The target is an SMI1/KNR4 family protein from Gammaproteobacteria, possibly a single domain of it, and the binder is a 63-residue minibinder.

Target sequence: MSMCHTIDGVIMDIQNKIDIVRKNGHEVWVSGGVSLDAIETLEDKMGIQLPILLKEFLLEFGALGIYDCFLSGISELDPLSLSGGNIYADTCFLREDYPNLGENLWVLQLNEDGAYCLDTAEKSSNGEFAIVSFESGNSKVVYNSFPEFLTGYFKPWIES

Starting design: SERRELAMNQFKFNIIAKSQGVPESEIDAAFEEFLEEARRNGIQDDFVEYAQEFLRRYIAARQ

Predicted complex (target, then binder):
Amino acid sequence: MSMCHTIDGVIMDIQNKIDIVRKNGHEVWVSGGVSLDAIETLEDKMGIQLPILLKEFLLEFGALGIYDCFLSGISELDPLSLSGGNIYADTCFLREDYPNLGENLWVLQLNEDGAYCLDTAEKSSNGEFAIVSFESGNSKVVYNSFPEFLTGYFKPWIES
Amino acid sequence: SERRELAMNQFKFNIIAKSQGVPESEIDAAFEEFLEEARRNGIQDDFVEYAQEFLRRYIAARQ
Repeated sequence: MSMCHTIDGVIMDIQNKIDIVRKNGHEVWVSGGVSLDAIETLEDKMGIQLPILLKEFLLEFGALGIYDCFLSGISELDPLSLSGGNIYADTCFLREDYPNLGENLWVLQLNEDGAYCLDTAEKSSNGEFAIVSFESGNSKVVYNSFPEFLTGYFKPWIES
Repeated sequence: SERRELAMNQFKFNIIAKSQGVPESEIDAAFEEFLEEARRNGIQDDFVEYAQEFLRRYIAARQ
């Protein structure tokens, strides 16, 4: 099933959701896409290749937030900066608070008590990684892919 | 934790700043100005609203 999904199709789906959230009266923050070099720097540090839809998300949008709810992103100037706002830094901060955080978990969204993380331990046949909710030192799989996570992220703001 | 709260605030500030068009090379300095102002005026309850308002003033002062 694939649809055709190309970069353009994925970008249009995300942009359509952003447009709906804004129509519902919520502010959406988009930092702006980054270069392939920035993404490759992050991939080298992670030791994996990002799932295609997460990679395309970063290439086009960089990072995203709705009102007070923000996803981790990537910085063009320094993808491994510890200034925050990027996947690497947010993961480092979470590991400092929870030394038992698995080495394969990488933050996609920090929360007050934990995070949603990409679990890079095993890539599915579709090239996706599971998404884990890590809270209070415990983790469990909550989505099977980045697109499912992203759909869940937008849902409260679309269904208001 | 306080460190986690600071990291989350820095993260949110960076995204809002980029979204409003602040050049990436200026963001660290803008965040330092934001923190200094926040310290002088006391902590605000709504971080996103305060950061957004600070950044509007920051951008306007540089046009």

All structures and binding outcomes here are computed predictions; nothing has been measured.

The binder's first helix supplies most of the starting interface. Its Arg3 and Arg4 form salt bridges with target Glu96 and Asp97, while Phe11, Ile15 and Ile16 gather around target Phe70. Glu24 in the second helix meets the target loop from Ser75 to Leu77, and Val48 and Gln52 in the third rest on target Trp29. Every change below is in the binder, and each mutant is compared with the baseline, the best design so far.

Should Ile15Lys be considered a gain-of-binding mutant?

Prediction: No, it loses binding heavily. Ile15 sits against target Trp29, Ala63 and Phe70, whereas the mutant cannot be placed reliably on the target. Burying a charge in this hydrophobic patch is probably too costly.

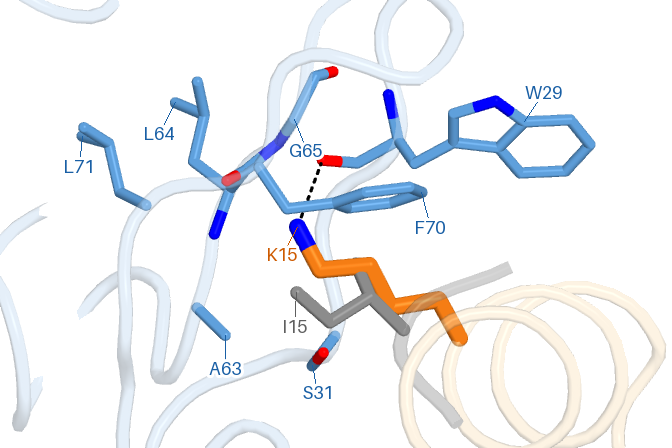
Ile15Lys near target Trp29, Ala63 and Phe70, with the old side chain gray, the new one orange and target residues blue. The close-ups each come from a single predicted structure, whose polar contacts are dashed; the text follows the consensus of the predictions, so the two can differ.

Is combining Arg3Lys, Ile16Tyr and Asp28Gln harmful or helpful?

Prediction: Very harmful, apparently. In the baseline, Arg3 pairs with target Glu96, Ile16 contacts target Trp29 and Phe70, and Asp28 has no steady partner. The mutant has no dependable binding position. Crowding by tyrosine is plausible, but the three changes cannot be separated.

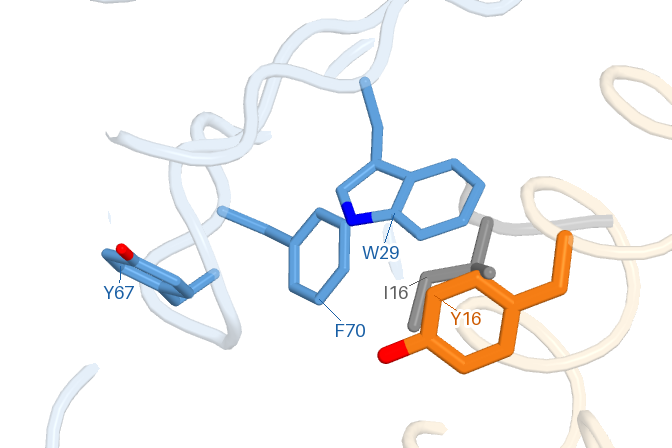
Ile16Tyr beside target Trp29, Tyr67 and Phe70.

Is binding stronger or weaker with Asn14Gly, Ile16Ser and Gln52Ser?

Prediction: Much weaker. Asn14 only grazes target Ser83, but Ile16 and Gln52 both cover target Trp29. The mutant's placement is again uncertain. The serines may leave that ring exposed, and glycine may loosen the first helix.

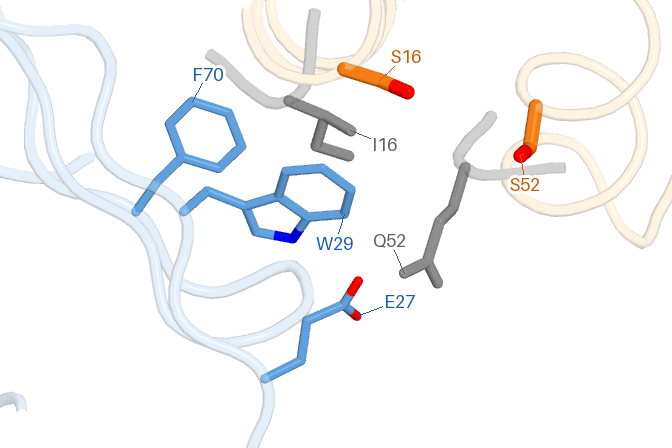
Ile16Ser and Gln52Ser with target Glu27, Trp29 and Phe70.

Which way does affinity move with Phe11Ala?

Prediction: Sharply upward. Phe11 presses against target Phe70, Gly84 and Gly85, which alanine only brushes. Meanwhile, binder Gln10 and Asn14 gain hydrogen bonds to target Ser83. Removing the ring seems to let the helix settle better against this glycine-rich loop. This mutant becomes the baseline.

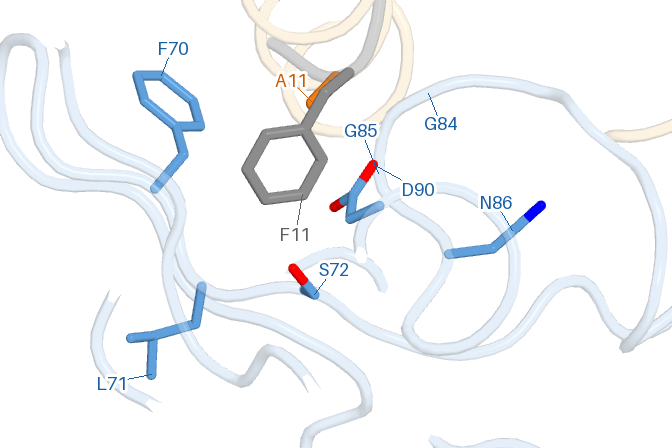
Phe11Ala facing target Phe70, Gly84 and Gly85.

Does Lys12Leu gain binding?

Prediction: No, binding is neutral. In the new baseline, Lys12 simply lies against target Asp68 and Phe70, and leucine does the same, so the charge appears dispensable. Lys12 stays.

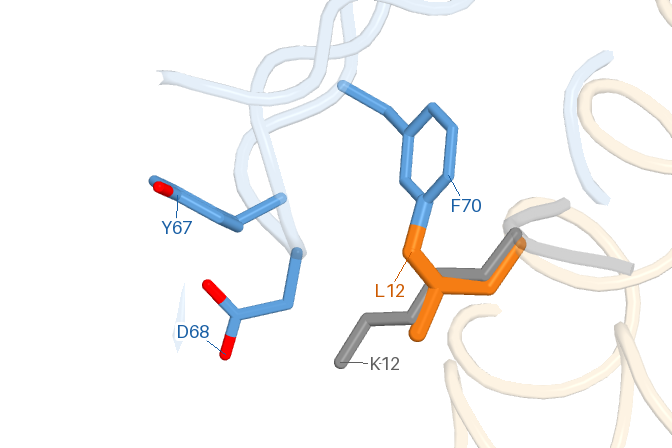
Lys12Leu beside target Asp68 and Phe70.

Does Glu24Lys harm or help?

Prediction: It harms, apparently. Glu24 hydrogen-bonds to target Ser75 and the Glu76 backbone and touches Leu77. Lysine trades all this for a salt bridge with target Glu76, while binder Gln10 and Asn14 lose their bonds to target Ser83. The new charge pair seems poor compensation, and Glu24 stays.

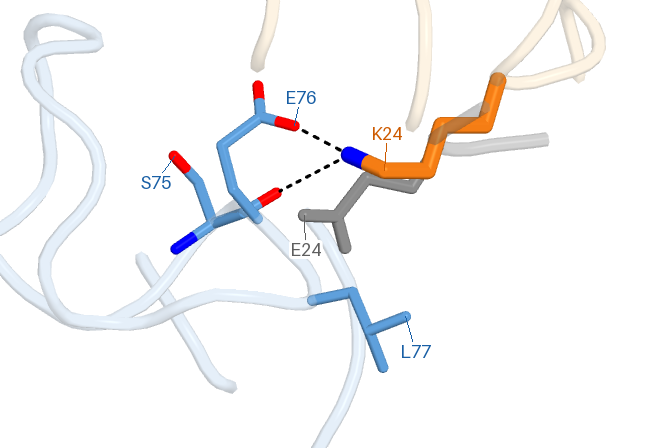
Glu24Lys at target Ser75, Glu76 and Leu77.

Which word fits Gln20Met binding, stronger or weaker?

Prediction: Stronger. Gln20 hardly reaches target Trp29, but methionine settles against it, and binder Ser19 gains contact with target Val30. A flexible, nonpolar side chain probably suits the indole ring better than an amide does. Met20 joins the baseline.

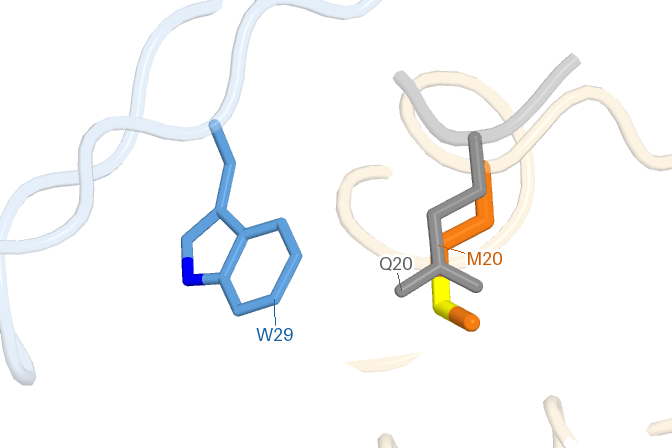
Gln20Met next to target Trp29.

Where does affinity go with Arg4His, Ser19Ala and Gln52Lys together?

Prediction: Upward. His4 gives up arginine's salt bridge to target Asp97, but bonds to that residue through its own backbone, bonds to the target Asn111 backbone, and rests on target Glu112 and Gly114. Ala19 keeps serine's contacts with target Trp29 and Val30, minus a hydrogen bond. Lys52 stays on target Trp29 and adds a salt bridge to target Glu27, although binder Glu49 now lies near that like charge. No single change can take the credit, and all three carry forward.

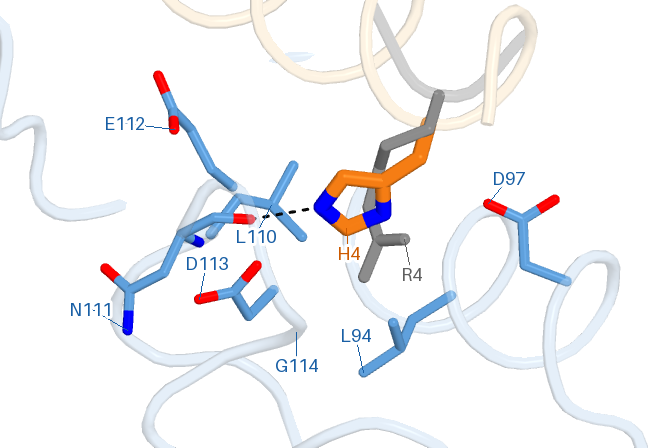
Arg4His among target Asp97, Asn111, Glu112 and Gly114.

Do Gln10Ile, Ile16Met and Ala19Phe make a gain-of-binding mutant?

Prediction: No, it loses binding. Ile10 makes less contact with target Gly84 than glutamine does. Met16 keeps target Trp29 and Phe70 as partners, and Phe19 keeps Trp29 and Val30, but binder Glu24 loses its bond to the target Glu76 backbone. The bulk at 19 may shift the helix, though the cause is not isolated. The baseline holds.

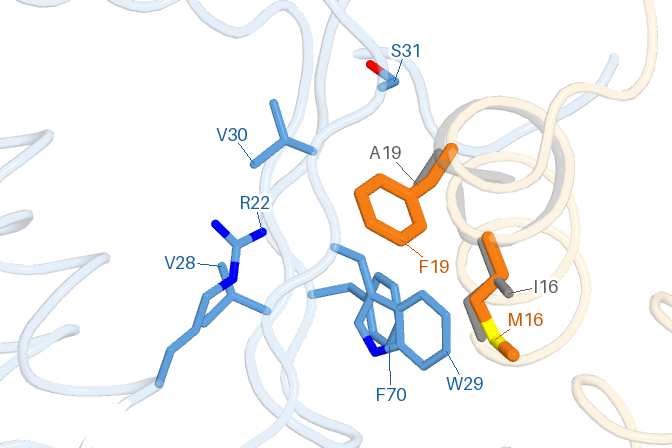
Ala19Phe and Ile16Met around target Trp29, Val30 and Phe70.

Is Lys12Arg harmful or helpful?

Prediction: Neither, apparently. Like lysine, arginine touches target Phe70, and it adds a salt bridge and a backbone hydrogen bond to target Asp68. These may only offset the cost of shedding water. Lys12 remains.

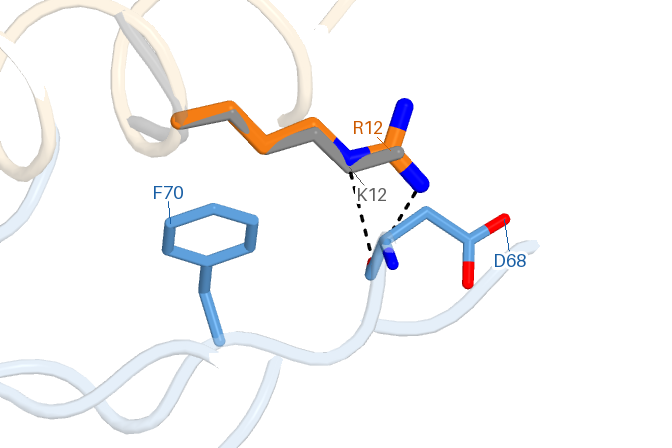
Lys12Arg with target Asp68 and Phe70.

Is binding stronger or weaker with Ile16Tyr alone?

Prediction: Weaker, so it is not kept. Tyrosine stays on target Trp29 and hydrogen-bonds to the target Tyr67 backbone, but loses isoleucine's contact with target Phe70. Binder Ala19 also slips off target Val30. A compact aliphatic side chain seems to fit better between the two rings.

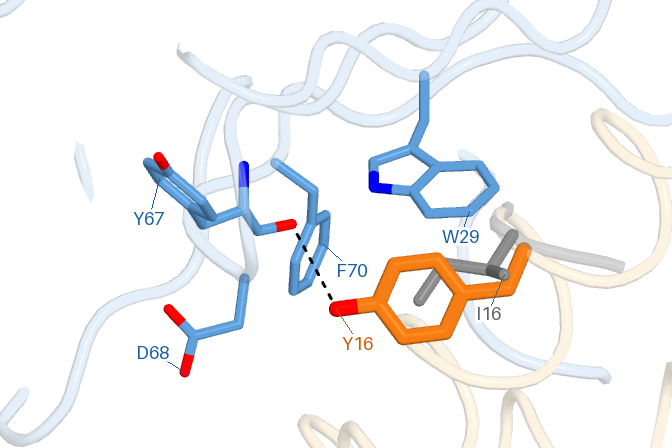
Ile16Tyr among target Trp29, Tyr67, Asp68 and Phe70.

How does affinity move with Glu24Asn, Ser25Tyr and Asp28His?

Prediction: Downward. Asn24 loses glutamate's hydrogen bonds and only skims target Leu77. Tyr25 lacks even serine's faint contact there, and His28 drops the bond that Asp28 now makes to target Ser83. Removing two acidic anchors from the second helix is a plausible cause. None is kept.

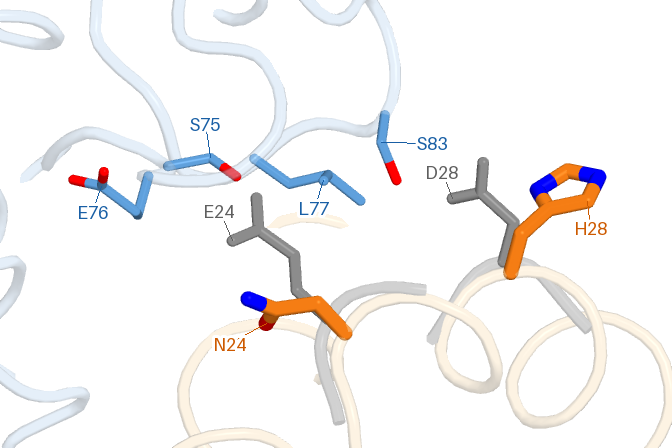
Glu24Asn and Asp28His near target Ser75, Glu76, Leu77 and Ser83.

Should Lys52Asp count as a gain of binding?

Prediction: No, binding is neutral. Aspartate still touches target Trp29. The salt bridge to target Glu27 disappears, but so does the close approach of binder Glu49 to that acid, and the effects may cancel. Lys52 stays.

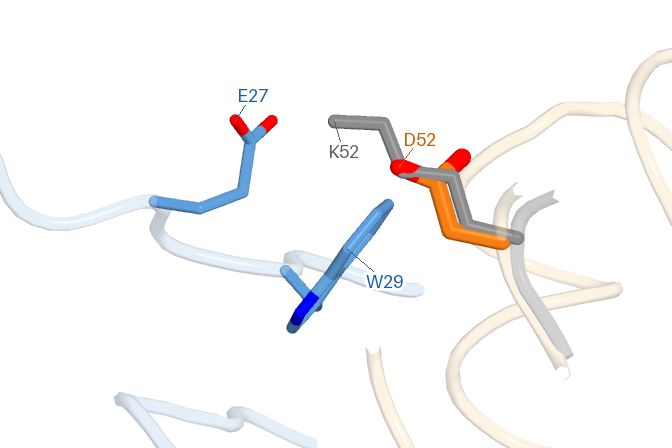
Lys52Asp beside target Glu27 and Trp29.

Does Arg3Pro harm or help?

Prediction: Neither, apparently. By now Arg3 only brushes target Glu96 and Asp97, and proline makes no lasting contact. Proline is often tolerated in a helix's first turn, which may explain the result. The baseline is unchanged.

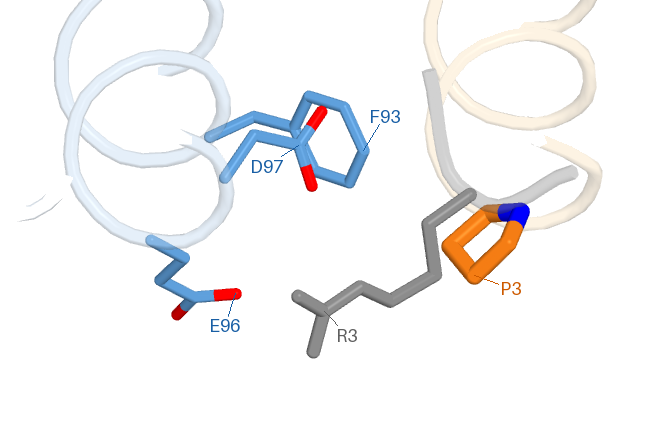
Arg3Pro near target Phe93, Glu96 and Asp97.

Is Ser1Gly binding stronger or weaker?

Prediction: Neither; about equal. Glycine loses serine's hydrogen bond to target Asp97, but a bond at a flexible chain end probably contributes little. Ser1 stays.

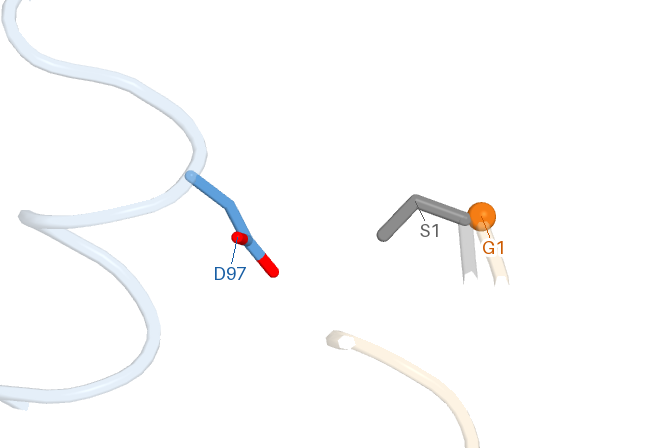
Ser1Gly near target Asp97.

Which way does affinity move with Gln10Arg, Ala19Ile and Glu24Asp?

Prediction: Steeply downward. Position 10 moves from target Gly84 to Ser83 and Phe93. Ile19 adds target Ser31 to alanine's partners, while Asp24 retains only target Leu77. Binder Met20 loses target Trp29, suggesting that branched isoleucine may pry this end of the helix away. The changes are dropped.

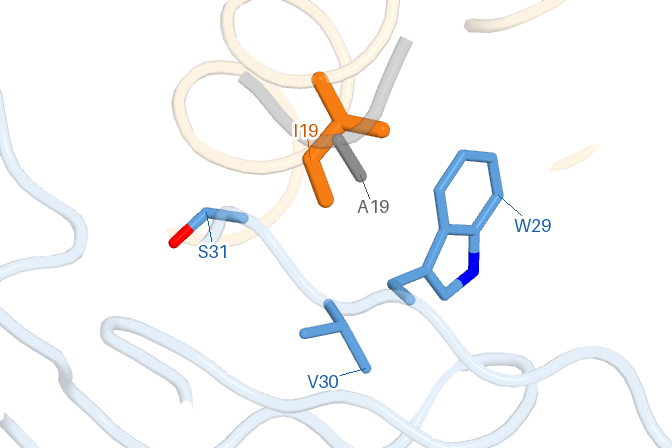
Ala19Ile against target Trp29, Val30 and Ser31.

Does Glu24Asp alone gain binding?

Prediction: No, binding is neutral, and Glu24 stays. The shorter acid loses both hydrogen bonds and only grazes target Glu76 and Leu77. Those bonds therefore seem dispensable, and the negative charge may matter more, although the contacts do not show why. The previous mutant's loss probably involves position 10 or 19.

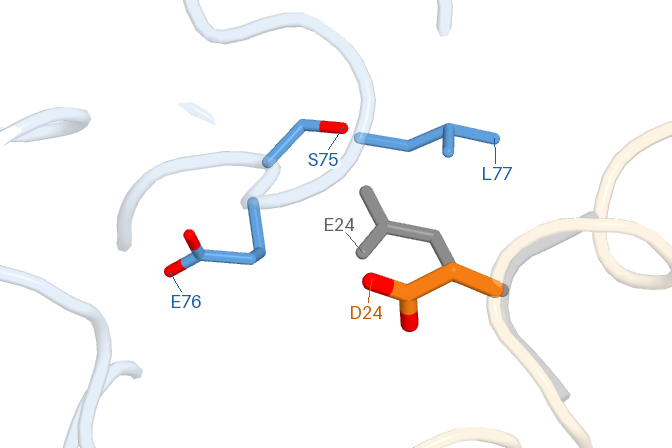
Glu24Asp at target Ser75, Glu76 and Leu77.

The best design carries Arg4His, Phe11Ala, Ser19Ala, Gln20Met and Gln52Lys. It has a confidently modelled interface and is predicted to bind far better than the start.

Final design: SERHELAMNQAKFNIIAKAMGVPESEIDAAFEEFLEEARRNGIQDDFVEYAKEFLRRYIAARQ

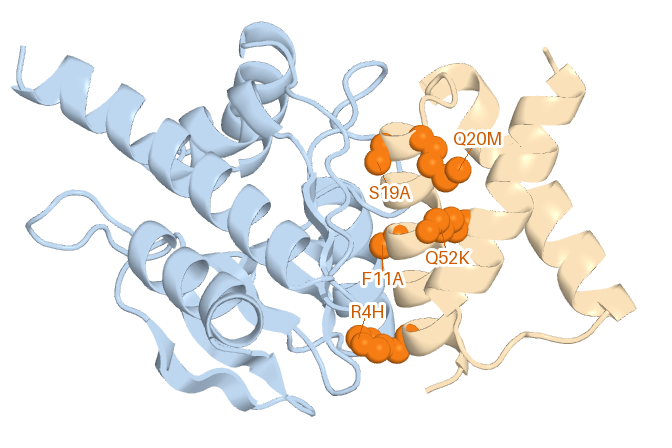
The final complex, with the target pale blue, the binder pale orange and side chains that differ from the start as orange spheres.

For this target, the predictions favor nonpolar coverage of Trp29 and Phe70, supplied by binder Ile15, Ile16 and Met20. They favor a small residue at binder position 11, opposite target Gly84 and Gly85, with Asn14 nearby to hydrogen-bond to target Ser83. Position 19 probably needs to stay small too, although larger residues appear only in combinations. At 24, either acid serves beside the target loop from Ser75 to Leu77. His4 is compatible with the region around target Asn111, while positions 1, 3, 12 and 52 tolerate the single changes tried, and extra salt bridges bring no reliable predicted gain. The modelled results argue against a bulky ring at 11, lysine at 15 or 24, and tyrosine at 16.